# Tuning a minibinder against a YCII-related protein

The target is a YCII-related domain-containing protein from Bacillota. Its binding site spans helices, loops and strands, with a largely nonpolar surface bordered by polar and charged residues.

Target sequence: MFLITITIKSDQVPKDQAEELLAKHRAWFKSEFDAGNFKIVGPLKDRGMAGIVIAKADSRQELDAMIAKDAYYPNLATYDVAEFKANLVADDIEGD

The 64-residue starting minibinder: RNLNKDDMELVLIVMLKRGDYSEEFMELYEEHMKEPTPERLDEFLAQPEVREALEEAADKYFFQ

Co-folded model of the target and the binder:
Amino acid sequence: MFLITITIKSDQVPKDQAEELLAKHRAWFKSEFDAGNFKIVGPLKDRGMAGIVIAKADSRQELDAMIAKDAYYPNLATYDVAEFKANLVADDIEGD
Amino acid sequence: RNLNKDDMELVLIVMLKRGDYSEEFMELYEEHMKEPTPERLDEFLAQPEVREALEEAADKYFFQ
């Protein structure tokens, strides 16, 4: 499994496209969530314009292909990726 | 305190485009933007009420 930390480069987002790019970004992670690829998506509450994704992919290359569909990719956000083993997963994880 | 100035400006642009603000927020914005200068924008963004509204909007817009 993968942890993706996404940080928006707010100074580089074109002001005249800011709302359009946001809408495409939201549609992107919603689509990957509905496909079962993104399991958890949410904001980091103690950092500026950043959020996380817990993603399932068969390889880093497949994950990179998912990331490449984001409207902020490649230059309007940073994507920090860490692979991890989900050794313990609770049955009752629910969204806030 | 999570957002820097560039973050707050981006959120503000989206908030204004969506019309997603209180009357109080809009009154503060209109007062400071009567003569829009970098200094007046900095003063507007420094207000605790403004920062709080923009932080809430950021959580709502970008990862929800």
């Amino acid at each position: 499994m993968f942890l993706i930390t996404i940080t928006i480069k707010s100074d580089q987002v074109p002001k005249d496209q800011a709302e359009e790019l946001l809408a495409k970004h939201r549609a992107w992670f919603k689509s990957e969530f509905d496909a079962g690829n993104f399991k958890i998506v949410g904001p980091l509450k103690d950092r500026g314009m950043a959020g996380i994704v817990i993603a399932k992919a068969d390889s880093r290359q497949e994950l990179d292909a998912m990331i490449a569909k984001d409207a902020y990719y490649p230059n309007l956000a940073t994507y920090d990726v860490a692979e991890f083993k989900a050794n313990l997963v609770a049955d009752d994880i629910e969204g806030d | 305190r999570n957002l820097n100035k560039d973050d707050m400006e981006l959120v503000l642009i989206v908030m204004l485009k969506r019309g997603d603000y209180s009357e109080e927020f809009m009154e503060l914005y209109e007062e400071h933007m009567k003569e829009p200068t970098p200094e007046r924008l900095d003063e507007f963004l420094a207000q605790p009420e403004v920062r709080e509204a923009l932080e809430e909007a950021a959580d709502k817009y970008f990862f929800q």

All structures and binding effects here come from computer prediction, not from experiments. Each mutant is compared with the parent sequence, the best design so far. Target residues are labelled as such, and all others belong to the binder.

## 1. Asn2→Lys/Asp7→Leu/Gln64→Tyr

Asn2 rests against target Asp46 and Arg47. Asp7, in the first helix, hydrogen-bonds to target Ser10 and touches target Met49, while the backbone of Gln64 bonds to target Arg26.

Predicted binding is greatly reduced, and the binder has no reliable placement. Leucine cannot make Asp7's hydrogen bond, which may matter, but any of the three mutations could be responsible.

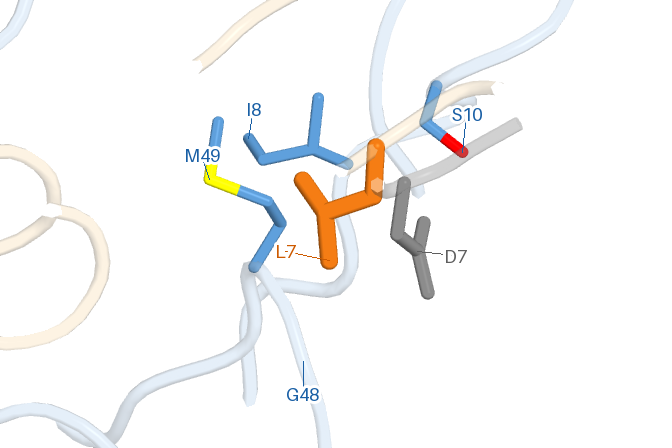
Asp7→Leu (old side chain gray, new orange) beside target Ile8, Ser10, Gly48 and Met49 (blue). Here and below, any dashes link polar atoms that lie close in one sampled model; the text goes by what most predictions agree on, which may be fewer bonds.

## 2. Val11→Ile/Tyr61→Met

Val11 touches target Met49. Tyr61, in the fourth helix, lies against target Leu22, and its backbone hydrogen-bonds to target Arg26.

The mutant is predicted to bind more tightly and becomes the parent sequence. Both replacements keep those contacts, Phe63 gains target Phe29, and a backbone bond to target Arg26 passes from Gln64 to Lys60. The larger isoleucine or flexible methionine may improve the nonpolar fit, though their effects cannot be separated.

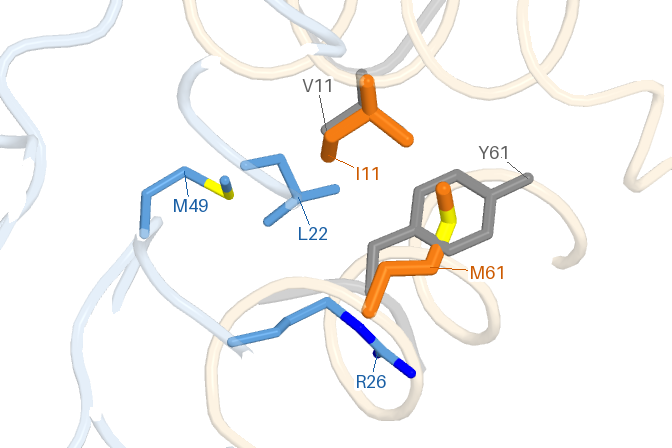
Val11→Ile/Tyr61→Met with target Leu22, Arg26 and Met49.

## 3. Asn2→Met/Asp6→Pro/Lys17→Arg

Asn2 grazes the target's Asp46–Gly48 loop, Asp6 meets target Ser10 and Asp11, and Lys17 touches target Glu19.

Predicted binding is essentially unchanged, so the parent stays. The new residues keep the same neighbours. Proline removes a negative charge near target Asp11, but Arg18 loses its salt bridge to target Glu19, so small effects may cancel.

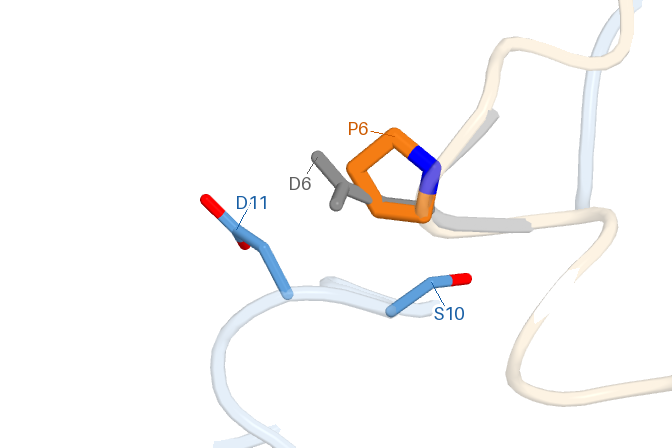
Asp6→Pro beside target Ser10 and Asp11.

## 4. Asp7→Glu/Met61→Tyr/Phe63→Pro

Asp7 bonds to target Ser10, and Met61 contacts target Leu22 and Arg26. Phe63, in the tail, sits in a pocket formed by target Ile6, Ile8, Phe29, Gly42, Pro43, Met49, Ala50 and Gly51.

The result is a large predicted loss, with no dependable binding arrangement. Tyr61 was compatible with the starting complex, so suspicion falls on proline, too small to replace the aromatic ring, and on the longer glutamate.

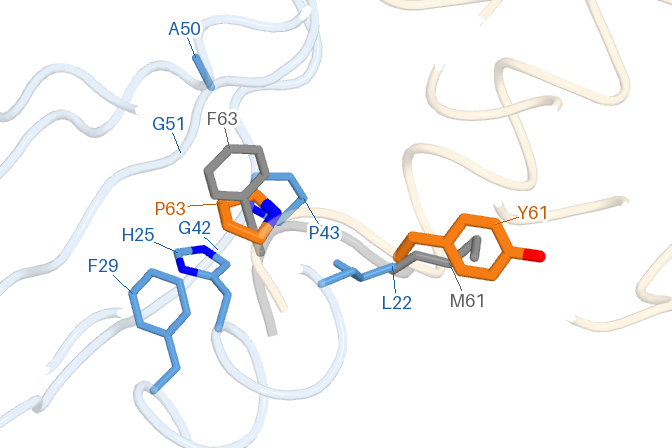
Met61→Tyr/Phe63→Pro with target residues including Leu22, Phe29, Gly42 and Pro43.

## 5. Met61→Ile/Phe63→Tyr

Met61 leans on target Leu22 and bonds through its backbone to target Arg26, while Phe63 fills the pocket.

Predicted affinity decreases sharply. Ile61 preserves both contacts, but Tyr63 retains only target Pro43, and Phe62 loses its backbone bond to target His25. The nonpolar pocket probably accommodates tyrosine's hydroxyl poorly, although the branched isoleucine could also disturb the helix end.

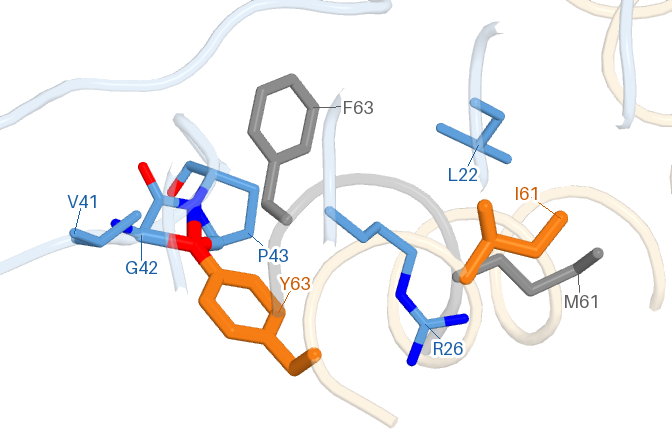
Met61→Ile/Phe63→Tyr near target Leu22, Arg26 and Pro43, with the old binder laid onto the new pose.

## 6. Leu3→Phe/Leu10→Phe

Leu3, in the opening loop, touches target Gly48 and Met49. Leu10, in the first helix, meets target Ser10 and Val13.

This mutant is predicted to bind much more weakly. Both rings keep the old contacts, and Phe10 adds target Ala18 and Met49. However, Phe63 loses target Ile6 and Ile8, and Phe62 loses its bond to target His25. Extra bulk may prevent the tail from seating fully.

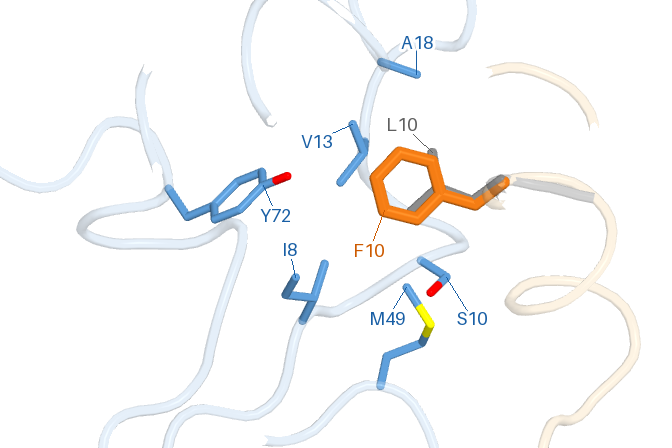
Leu10→Phe among target residues including Ser10, Val13, Ala18 and Met49.

## 7. Asp59→Trp/Phe62→Val

In the fourth helix, Asp59 touches target Pro43 and forms a salt bridge with target Lys45. Phe62 contacts target Ile8, Leu22 and Met49, and its backbone bonds to target His25.

Predicted binding is reduced. Trp59 touches the same neighbours without the salt bridge, and Val62 keeps only target Leu22 and Met49. Losing the charge pair, the aromatic packing or both could explain the decline.

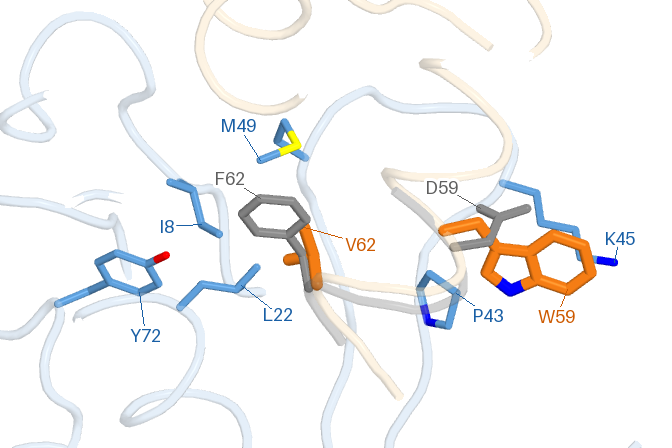
Asp59→Trp/Phe62→Val with target residues including Ile8, Leu22, Lys45 and Met49.

## 8. Asp7→Asn/Leu10→Phe

Asp7 bonds to target Ser10 and touches target Met49. One helical turn along, Leu10 meets target Ser10 and Val13.

A large predicted loss follows. Asn7 keeps the hydrogen bond and Phe10 again reaches target Ala18 and Met49, but Leu3 loses target Met49. Both mutants carrying Phe10 fare badly, which suggests crowding, although neither tests it alone.

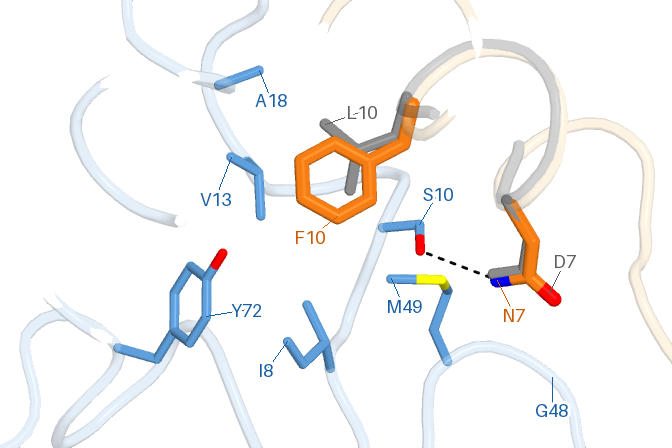
Asp7→Asn/Leu10→Phe with target residues including Ser10, Val13, Ala18 and Met49.

## 9. Asn2→His/Glu9→Arg

Asn2 lightly brushes the target's Asp46–Gly48 loop, and Glu9 only just reaches target Lys15.

Predicted affinity decreases. His2 skims target Arg47 and Gly48, and Arg9 makes no lasting contact. Such marginal contacts explain little, though added positive charge near target Lys15 may be unfavorable.

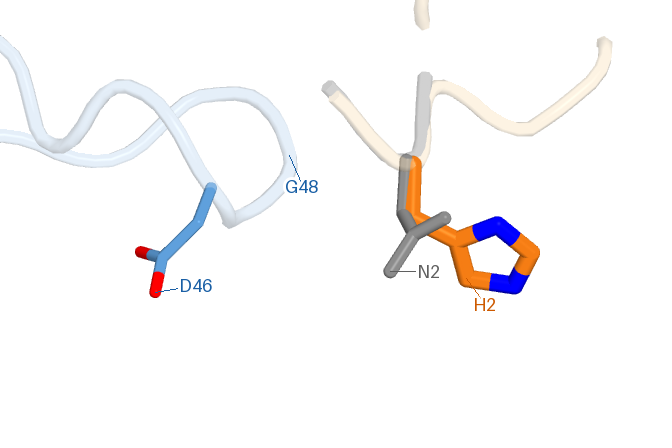
Asn2→His near target Asp46 and Gly48.

## 10. Arg18→Thr/Arg51→Gln

Arg18, in the first helix, forms a salt bridge with target Glu19 but also lies near the positive target Arg26. Arg51, in the fourth helix, has no consistent target contact.

Predicted binding is improved, and both mutations enter the parent sequence. Thr18 still touches target Glu19, while Gln51 stays off the interface. Relief of charge repulsion may outweigh the lost salt bridge, though Gln51 could contribute indirectly.

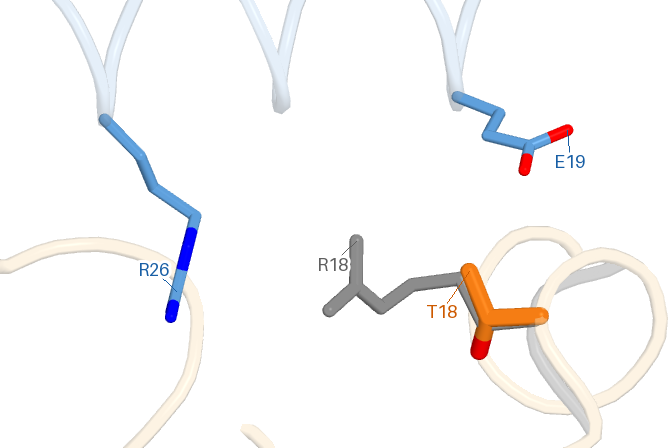
Arg18→Thr with target Glu19 and Arg26.

## 11. Asp7→Tyr/Gln64→Val

Asp7 bonds to target Ser10 beside target Met49. The terminal Gln64 grazes target Arg26, Phe29 and Val41.

The pair is predicted to bind far more weakly. Tyr7 lies against target Gly48 and Met49 without the hydrogen bond, Val64 has no stable contact, and Leu3 loses target Met49. A bulky ring at position 7 plausibly displaces the opening loop, but valine may share the blame.

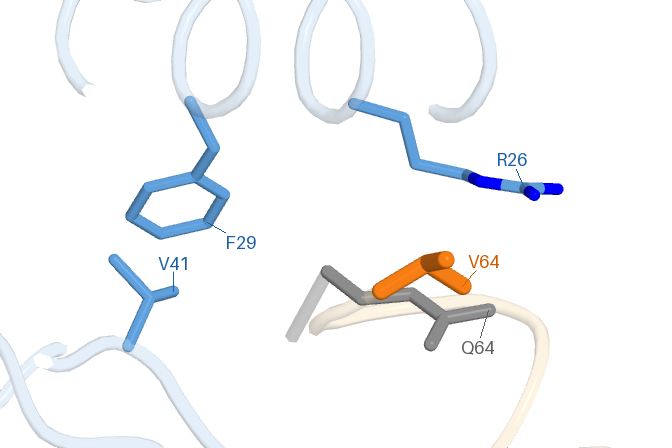
Gln64→Val near target Arg26, Phe29 and Val41.

## 12. Asp6→Pro/Ile13→Val

Asp6 touches target Ser10 and the similarly charged target Asp11, while Ile13 rests on target Lys15.

Predicted affinity holds about level, and the parent is kept. Pro6 and Val13 retain those contacts. Proline is often tolerated near the start of a helix, but removing the charge brings no evident benefit here.

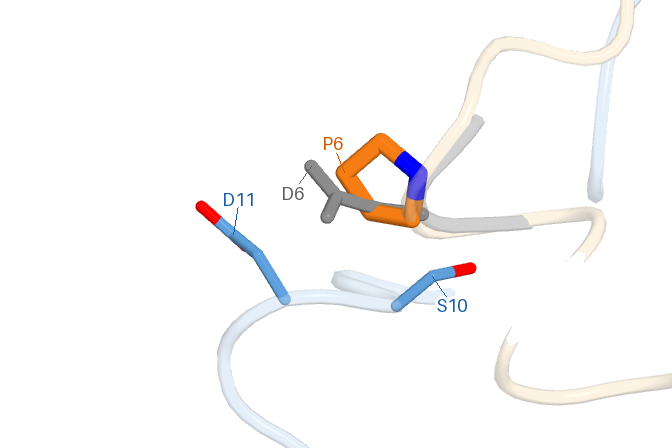
Asp6→Pro next to target Ser10 and Asp11.

## 13. Ile13→Val/Met26→Arg/Leu45→Phe

Ile13 contacts target Lys15. Met26 and Leu45, in the second and third helices, lie outside the interface.

There is no clear predicted gain or loss, and nothing is carried forward. Val13 still reaches target Lys15, while Arg26 and Phe45 of the binder make no sustained target contact. Isoleucine's extra carbon appears dispensable.

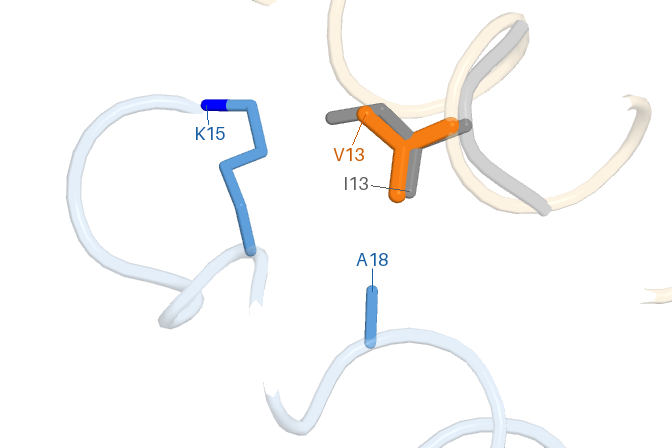
Ile13→Val with target Lys15 and Ala18.

## 14. Ile13→Val/Lys60→Tyr

Ile13 sits against target Lys15, and the backbone of Lys60 hydrogen-bonds to target Arg26.

Predicted binding is about the same, leaving the parent in place. Val13 keeps its contact, and Tyr60 only brushes target Arg26. Met61 also loses its bond to that arginine but gains contact with target Leu22, which may compensate.

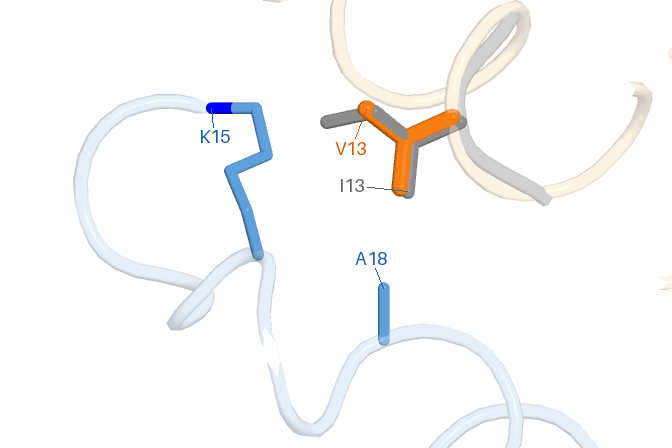
Ile13→Val alongside target Lys15 and Ala18.

## 15. Thr18→Lys/Met61→Tyr/Phe63→Pro

Thr18 touches target Glu19, the Met61 backbone bonds to target Arg26, and Phe63 occupies the pocket.

Predicted affinity falls steeply. Lys18 still meets target Glu19 and Tyr61 touches target Leu22, but Pro63 keeps only target Phe29. Phe62 also loses its bond to target His25. The vacated pocket is the likeliest cause, consistent with mutant 4, though restoring positive charge at position 18 may add to it.

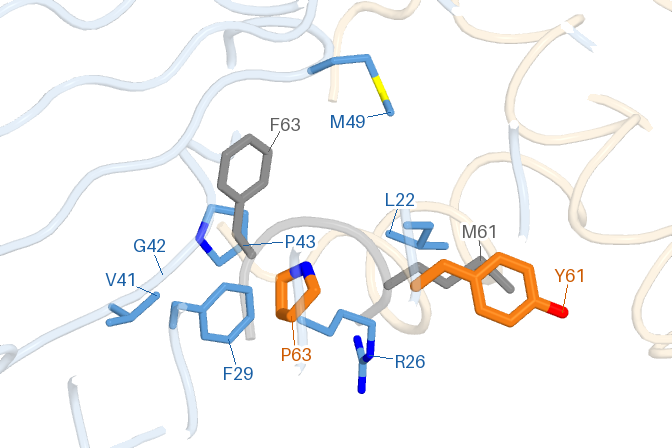
Met61→Tyr/Phe63→Pro with target residues including Leu22, Arg26, Phe29 and Pro43.

## 16. Arg1→Ser/Asp6→Pro/Glu27→Ala

Arg1 hydrogen-bonds to the backbone of target Arg47 and Gly48. Asp6 meets target Ser10 and Asp11, and Glu27, in the second helix, is off the interface.

The outcome is a predicted gain, and all three mutations are kept. Pro6 retains its neighbours, while Ser1 and Ala27 make no persistent target contact. Asn2 settles against target Arg47 and Met61 against target Leu22, but Phe62 loses target Ile8. These contacts offer no clear explanation. Since Pro6 appeared in two neutral mutants, Ser1, Ala27 or the combination may be responsible.

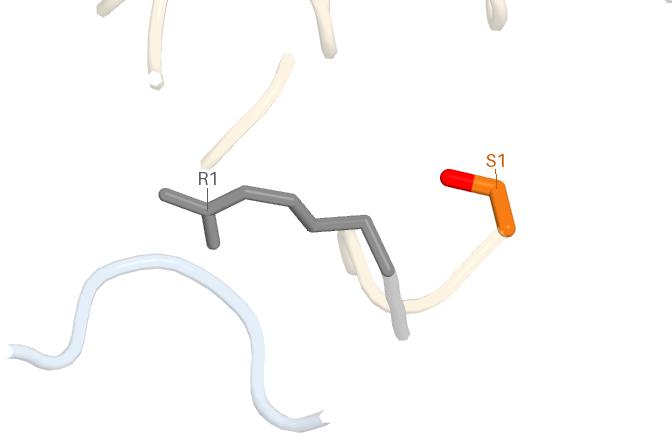
Arg1→Ser, with the old binder laid onto the new pose and no target residue close enough to draw.

## The resulting design

Mutant 16 is the best design overall, carrying Arg1→Ser/Asp6→Pro/Val11→Ile/Arg18→Thr/Glu27→Ala/Arg51→Gln/Tyr61→Met. It is predicted to bind far more tightly than the starting design, with a confidently modelled interface.

Final sequence: SNLNKPDMELILIVMLKTGDYSEEFMALYEEHMKEPTPERLDEFLAQPEVQEALEEAADKMFFQ

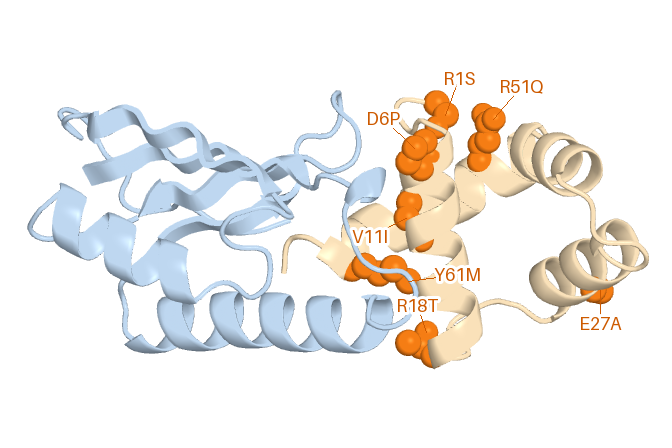
The final complex, with the target pale blue, the binder pale orange and side chains that differ from the start as orange spheres.

## What this target wants from a binder

The predictions favor an interface built from the first helix, the end of the fourth helix and the tail. Phenylalanine at position 63 suits the nonpolar pocket, and every mutant with proline or tyrosine there shows a large predicted loss. Beside it, the favored residues are an aromatic Phe62 against target Leu22 and Met49, a flexible Met61, and an acidic Asp59 paired with target Lys45.

In the first helix, the predictions favor a short, acidic Asp7 bonded to target Ser10, aliphatic Leu10 and Ile11, and a small neutral residue at position 18, near target Arg26. Position 6 tolerates proline, and position 13 accepts valine.

They disfavor aromatic bulk at positions 3, 7 and 10, and changes that draw Phe63 out of its pocket, even when new contacts form elsewhere. Because the mutations came in groups, each of these single-position preferences remains an inference.